Tuning a nanobody against an Hpt domain

A binder for this site on an Hpt domain-containing protein from Telluribacter faces a mixed chemical problem. The surface is mostly helical, and its leucines, isoleucines and methionines lie among acidic side chains, polar groups and a lysine. Burying the greasy parts is favorable, but any charge buried with them loses its water and needs a partner.

Target sequence: MVPIQFPDALDNTILQELYADDVNYATLMFELFLSEIVPQVYELKQVAEQQNWPLFRQISHKIKPTFGMVGITQMEHWFDKLEAAQDLQSATEIIDVVHTKLAQVLPVIHSAHTHLKSLQDEN

Starting nanobody: EVQLVESGGGLVQAGGFLRLSCELRGSISGNYLMAWFRQAPGKEREFVAGMYQSTMYAEFVKGRFTISRDNAKSTVYLQMSSLKPEDTAIYFCARLRFGGLGRRPEDFEYWGRGTQVTVSS

Predicted structure:
Amino acid sequence: MVPIQFPDALDNTILQELYADDVNYATLMFELFLSEIVPQVYELKQVAEQQNWPLFRQISHKIKPTFGMVGITQMEHWFDKLEAAQDLQSATEIIDVVHTKLAQVLPVIHSAHTHLKSLQDEN
Amino acid sequence: EVQLVESGGGLVQAGGFLRLSCELRGSISGNYLMAWFRQAPGKEREFVAGMYQSTMYAEFVKGRFTISRDNAKSTVYLQMSSLKPEDTAIYFCARLRFGGLGRRPEDFEYWGRGTQVTVSS
């Protein structure tokens, strides 16, 4: 049994625990994250600017556990801070950190997804 | 209100074919991970097949079943072929809980009532 190799920038311990050698499952979860979760992370800035705090907390709470799908679980720490934010300035500062960190890792996540799809084609 | 409604079950002889349907009604979007589970008498509910943009299948499927969807009809399908008596179960359609990470029943939050599949020898 050959485990899936994920980029070093991602948390391989979590990804091996979730997926092991199940290429089809990992592919599906990576594409779900890229298509459904990433846009909602970027939506948070607009929601904070509109000061819609109930919606802001709802989105933050729902997104927080999804970072495990692609092995960026350190992001959950920042989402704990987002759920606790009580004003626009503090929320914006944390959102900017989150967006910067996500932008830095997104190419790695896309690369991993492309690799997973190539493994599906071999099977 | 959110409803998943399965249909297409029935009695079939071994080697036969069935196509299960799962209609999504109300405000639920099927544009997320959708799955089929099954539960035989005295057994735990087990994963059969799932899809979002790609598909995945439980090992026991071995190419006999195909999951698909028709977004225009808000319907998810399970095409079953080469049916065996051990495929006898209630089949459930489900959608992954937002934030769910696994393929276990507790990772899914919207469920249908199920449709019975019985395969005679």
């Amino acid at each position: 049994m050959v485990p899936i190799q994920f980029p070093d920038a991602l948390d391989n311990t979590i990804l091996q625990e979730l997926y092991a050698d199940d290429v089809n499952y990992a592919t599906l979860m990576f594409e779900l994250f890229l298509s459904e979760i990433v846009p909602q992370v970027y939506e948070l800035k607009q929601v904070a600017e509109q000061q819609n705090w109930p919606l802001f907390r709802q989105i933050s709470h729902k997104i927080k556990p999804t970072f495990g799908m692609v092995g960026i679980t350190q992001m959950e720490h920042w989402f704990d801070k987002l759920e606790a934010a009580q004003d626009l300035q503090s929320a914006t500062e944390i959102i900017d950190v989150v967006h910067t960190k996500l932008a830095q890792v997104l190419p790695v996540i896309h690369s991993a997804h492309t690799h997973l799809k190539s493994l599906q084609d071999e099977n | 209100e959110v409803q998943l409604v399965e249909s297409g079950g029935g009695l079939v002889q071994a080697g036969g074919f069935l196509r299960l349907s799962c209609e999504l009604r109300g405000s639920i979007s099927g544009n997320y991970l959708m799955a089929w589970f099954r539960q035989a008498p005295g057994k735990e509910r087990e994963f059969v097949a799932g899809m979002y943009q790609s598909t995945m299948y439980a090992e026991f499927v071995k190419g006999r079943f195909t999951i698909s969807r028709d977004n225009a009809k808000s319907t998810v399908y399970l095409q079953m072929s080469s049916l065996k008596p051990e495929d006898t179960a209630i089949y459930f359609c489900a959608r992954l809980r937002f934030g769910g990470l696994g393929r276990r029943p507790e990772d899914f939050e919207y469920w249908g009532r199920g449709t019975q599949v019985t395969v005679s020898s």

Residues are numbered sequentially along each chain, without an antibody numbering scheme, and mutations always refer to the binder. All structures and mutation effects here were computed from how a prediction rated the interface, and none was measured. Each candidate was built on and compared with the baseline, the best design up to that point.

Candidate 1. G50->R, in CDR2, lowered predicted affinity sharply. The glycine had only grazed target L28, and with arginine the complex could not be modelled reliably. A long, charged side chain may have found neither room nor a partner beside that leucine. The starting design remained the baseline.

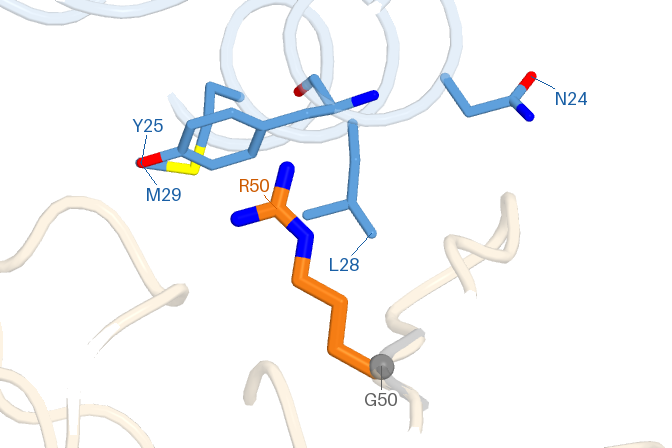
G50->R overlaid on the baseline pose near target N24, Y25, L28 and M29, with the old side chain gray, the new one orange and target residues blue. In every panel, a dashed line is a polar contact in that particular model; some don't hold up in repeat predictions, and the text doesn't count them.

Candidate 2. With G99->A in CDR3, predicted affinity was far lower. G99 had made marginal contact with target P65 and T66, and the alanine variant had no dependable binding mode. Such faint contacts did not explain why adding a methyl group cost so much.

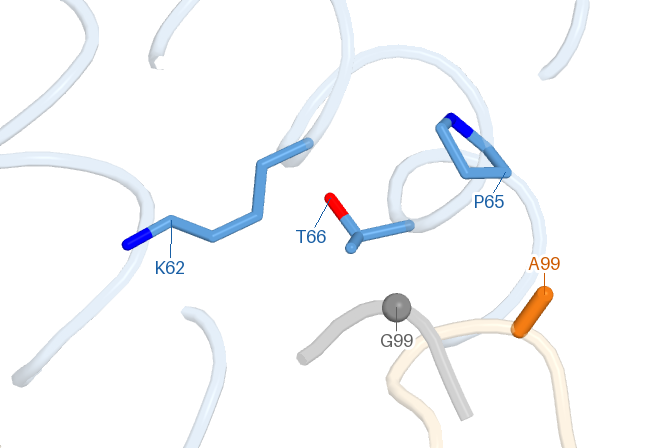
G99->A beside target K62, P65 and T66.

Candidate 3. L101->G, also in CDR3, caused a steep fall in predicted affinity. The leucine had rested against target M69 while its backbone hydrogen-bonded to target Y25. Without it, the binder's placement became uncertain. Glycine can still form backbone bonds, so the missing hydrophobic side chain or a looser loop was the likelier cause.

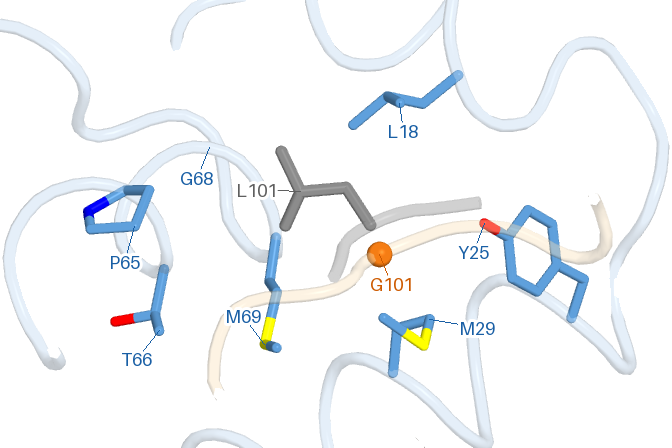
L101->G overlaid on the baseline pose, with target Y25, M29, T66 and M69 among the residues drawn.

Candidate 4. M56->L in CDR2, together with F98->V and G100->S in CDR3, raised predicted affinity. L56 kept methionine's contacts with target N24, Y25 and L28. F98 had lain against target I37, Q40, K62 and I63, whereas the smaller V98 made a backbone hydrogen bond to K62. Position 100 stayed peripheral, brushing target I37 and T66 instead of M29 and M69.

Elsewhere, binder L33 gained contact with target L32, and binder L101 with target L32 and F33. The binder gave up the contacts of Y32 with target L32 and Y52 with target L28, along with L101's backbone bond to target Y25. Better nesting of the leucines may have outweighed these losses, but no single mutation could be credited. All three entered the baseline.

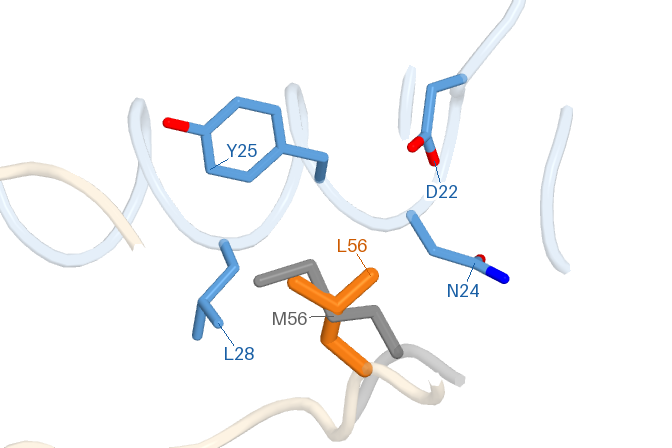
M56->L beside target D22, N24, Y25 and L28.

Candidate 5. Predicted affinity fell a long way with Y32->W in CDR1. The tyrosine had been only just within reach of target E36, and the tryptophan variant gave no trustworthy complex. A broader, rigid ring may have fitted poorly next to the acid, though so light a contact offered little evidence.

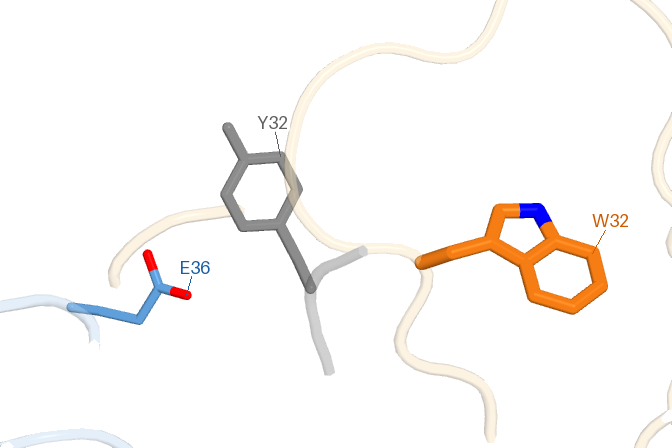
Y32->W beside target E36.

Candidate 6. Y52->R in CDR2 left predicted affinity much lower. Y52 had spread across target E31, L32, S35 and E36 and hydrogen-bonded to E36. Arginine might seem suited to those glutamates, yet the binding mode became uncertain. Charge apparently could not replace a ring that offered both a flat surface and a hydroxyl.

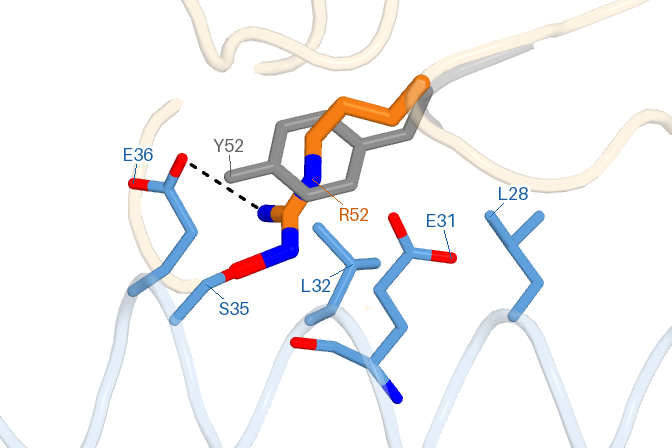
Y52->R among target L28, E31, L32, S35 and E36.

Candidate 7. G99->Y in CDR3 gave higher predicted affinity. In this baseline, the glycine had hovered at the edge of target I37, Q40, K62, I63 and T66. Tyrosine lay against Q40, I59, K62 and I63 and hydrogen-bonded to Q40, although binder V98 lost its backbone bond to K62. The ring probably helped by covering isoleucines and the lysine's hydrocarbon stem, much of the patch that binder F98 had once occupied. Y99 was carried forward.

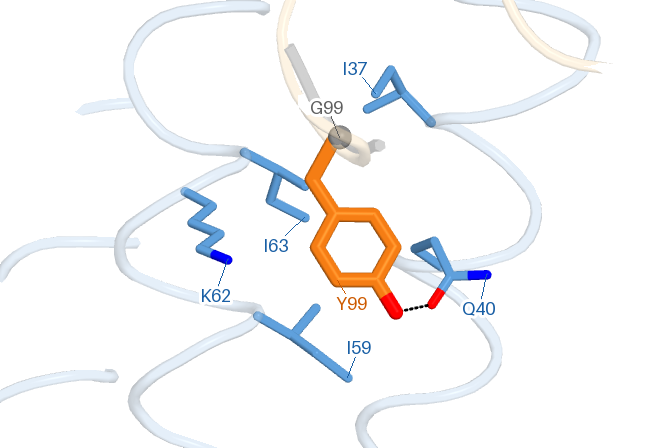
G99->Y among target I37, Q40, I59, K62 and I63.

Candidate 8. After L33->N in CDR1, predicted affinity dropped heavily. Binder L33 had nestled against target L28 and L32, and the asparagine variant could not be placed with any certainty. Asparagine is near leucine in size, so the likely problem was a polar amide facing side chains that cannot hydrogen-bond.

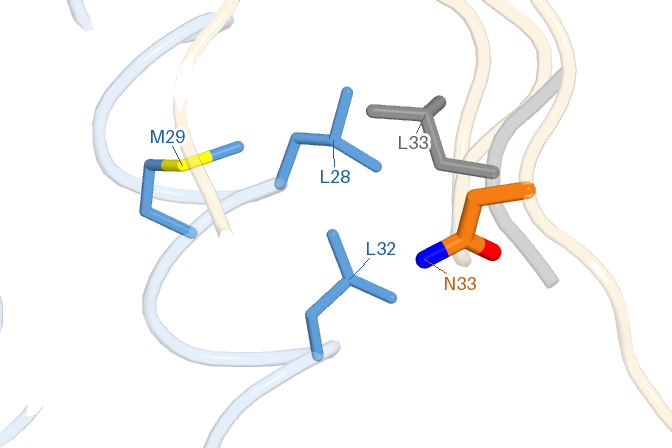
L33->N overlaid on the baseline pose near target L28, M29 and L32.

Candidate 9. Combining L33->Q in CDR1, L56->F in CDR2 and R103->K in CDR3 made predicted affinity far lower. In the baseline, L33 had met the target's leucines, L56 had touched target N24, Y25 and L28, and R103 had formed a salt bridge with target D22 while leaning on Y25. No reliable complex remained. Another amide at position 33 was a plausible culprit, but the bulkier ring and the shorter basic side chain could also have contributed.

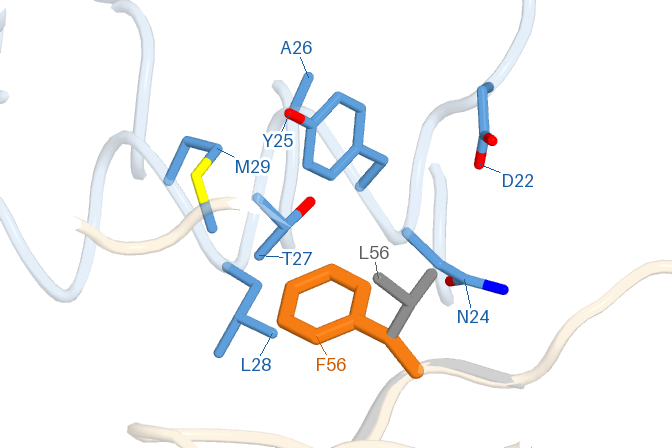
L56->F overlaid on the baseline pose beside target D22 through M29.

Candidate 10. Three CDR3 mutations, Y99->P, S100->G and L101->A, brought a large fall in predicted affinity. They removed the ring bonded to target Q40, a serine skimming target I37 and T66, and a leucine seated against target L32, F33, T66 and M69. The binder's position became doubtful. Lost hydrophobic surface and altered backbone flexibility were both possible causes.

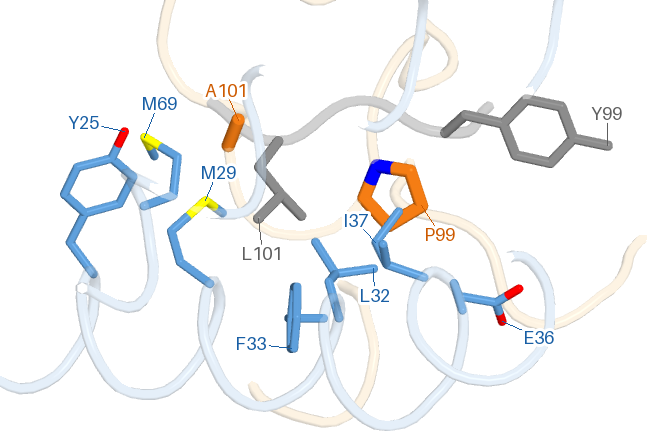
Y99->P and L101->A overlaid on the baseline pose, with target L32, F33, I37 and M69 among the residues drawn.

Candidate 11. Predicted affinity was much lower with Y32->H in CDR1 plus Y99->Q and R103->F in CDR3. The binder adopted a different pose, in which H32 and Q99 made no consistent contact, whereas the tyrosines had touched target E36 and the patch around I59. F103 lay against target Y25, L28, M29 and L32, without arginine's salt bridge to D22. These new hydrophobic contacts apparently failed to offset the combined losses.

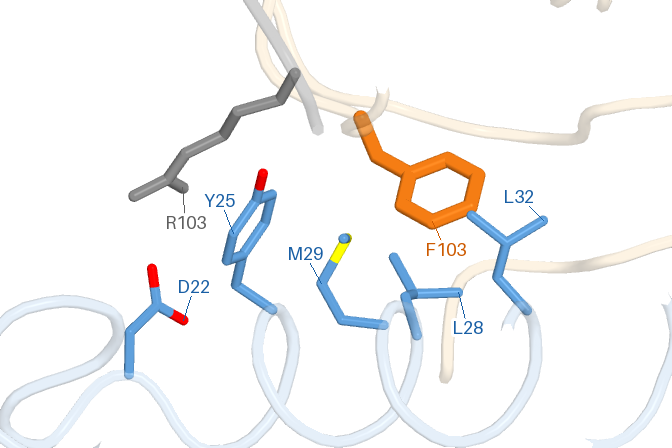
R103->F with target D22, Y25, L28, M29 and L32.

Candidate 12. S54->R in CDR2 cut predicted affinity severely. Serine had hydrogen-bonded to target E31 through both backbone and side chain, and arginine left no credible binding mode. That close pairing probably depended on a short side chain, so a long one fitted badly despite its complementary charge.

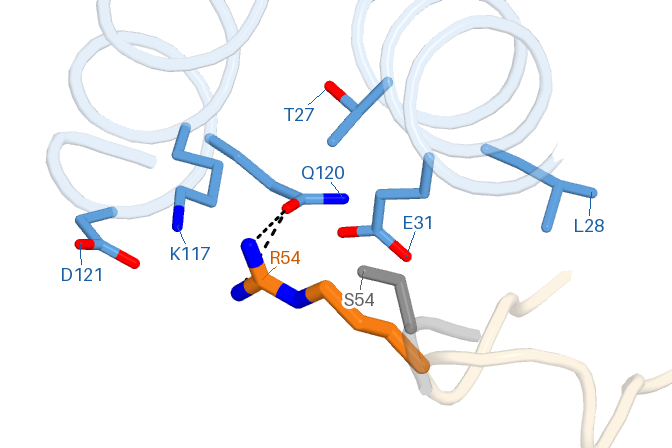
S54->R with target T27, L28, E31, K117, Q120 and D121.

Candidate 13. Predicted affinity rose with Y32->R in CDR1. The tyrosine had by now settled against target E36, which arginine only brushed. Binder L96 gained contact with target L32 and binder L101 with target I37, while Y99 lost its hydrogen bond to target Q40. No salt bridge appeared for R32, so the benefit may have come from longer-range attraction to the acid or from closer seating of CDR3. R32 joined the baseline.

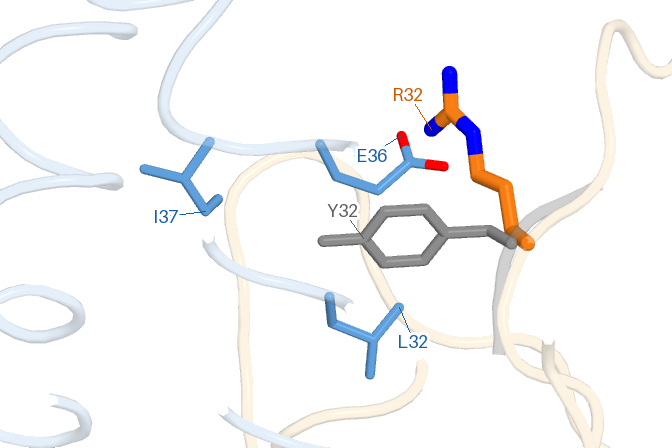
Y32->R near target L32, E36 and I37.

Candidate 14. L101->Y in CDR3 pushed predicted affinity far down. Tyrosine kept leucine's contacts with target L32, I37, T66 and M69 but exchanged F33 for M29. Binder Y99 regained its bond to target Q40 and lost touch with I59. Although the contacts looked similar, a longer, flat side chain with a polar tip probably matched this hydrophobic patch less well.

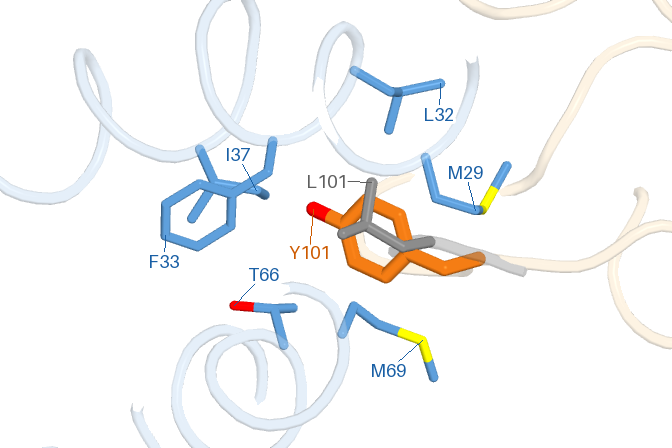
L101->Y among target M29, L32, F33, I37, T66 and M69.

Candidate 15. With Y52->N in CDR2, predicted affinity was lower. Asparagine still touched target L32 but lost tyrosine's contacts with E31, S35 and E36, including the hydrogen bond. Binder Q53 also lost its bond to target S35, and binder L96 its contact with target L32. The short amide seemed unable to span the helix or support its neighbors as the ring had.

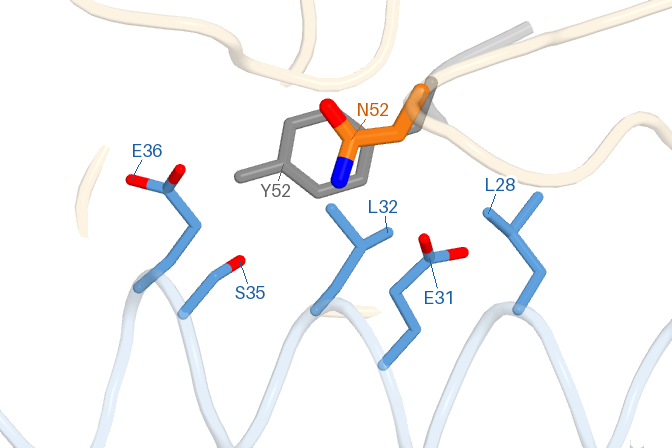
Y52->N among target L28, E31, L32, S35 and E36.

Candidate 16. L33->I in CDR1, Y52->S in CDR2 and L101->D in CDR3 together lowered predicted affinity drastically. All three original side chains had touched target L32, and no convincing complex survived their replacement. An acid facing target F33, I37 and M69 was probably costly, as was losing the tyrosine ring. The milder change to isoleucine could not be judged separately.

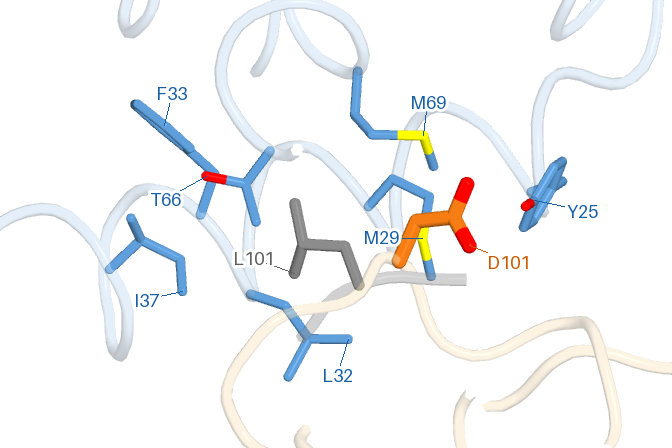
L101->D overlaid on the baseline pose, with target L32, F33, I37 and M69 among the residues drawn.

Candidate 17. For N31->I in CDR1, S54->Y in CDR2 and Y99->D in CDR3, predicted affinity fell steeply. N31 had only skirted target E36, but S54 had bonded to target E31 and Y99 had covered target Q40, I59, K62 and I63. The variant's pose was unresolved. Crowding at position 54 and a charge facing isoleucines were plausible reasons, though neither was isolated.

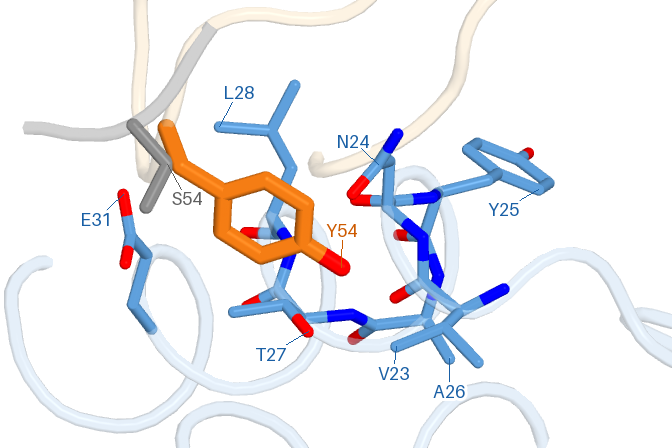
S54->Y overlaid on the baseline pose beside target V23 through L28 and E31.

The best design overall was candidate 13, which carried Y32->R, M56->L, F98->V, G99->Y and G100->S. Its predicted affinity was far higher than the starting design's, and its interface was modelled with confidence, although binder R97 sat near the like-charged target K62.

Final nanobody: EVQLVESGGGLVQAGGFLRLSCELRGSISGNRLMAWFRQAPGKEREFVAGMYQSTLYAEFVKGRFTISRDNAKSTVYLQMSSLKPEDTAIYFCARLRVYSLGRRPEDFEYWGRGTQVTVSS

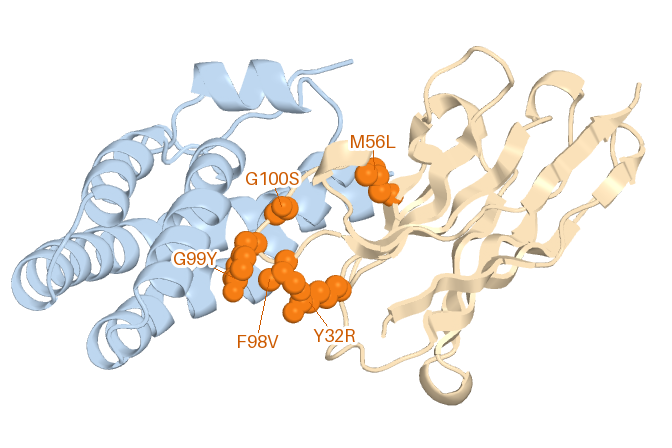
The whole final complex, with the target pale blue, the binder pale orange and side chains that differ from the start as orange spheres.

For this target, the predictions favored a hydrophobic center built from leucines. Binder L33 covered target L28 and L32, with L96 also reaching L32, and binder L101 fitted against target L32, F33, I37, T66 and M69. Tyrosines suited the mixed surfaces on either side, with binder Y52 on the helix bearing E31 and E36, and binder Y99 over target Q40, I59, K62 and I63.

Around that center, the favored design had a small hydrogen-bonding side chain at position 54 and a glutamine at 53, both holding target E31. It preferred arginine to tyrosine or tryptophan at 32. It also kept L56 against target N24, Y25 and L28, and R103 paired with target D22, though neither position was varied alone. The predictions argued against an amide at 33, a much smaller or larger side chain at 101, and losing the ring at 52. They also disfavored arginine at 50, 52 or 54, so a nearby target acid was not reason enough to add a positive charge.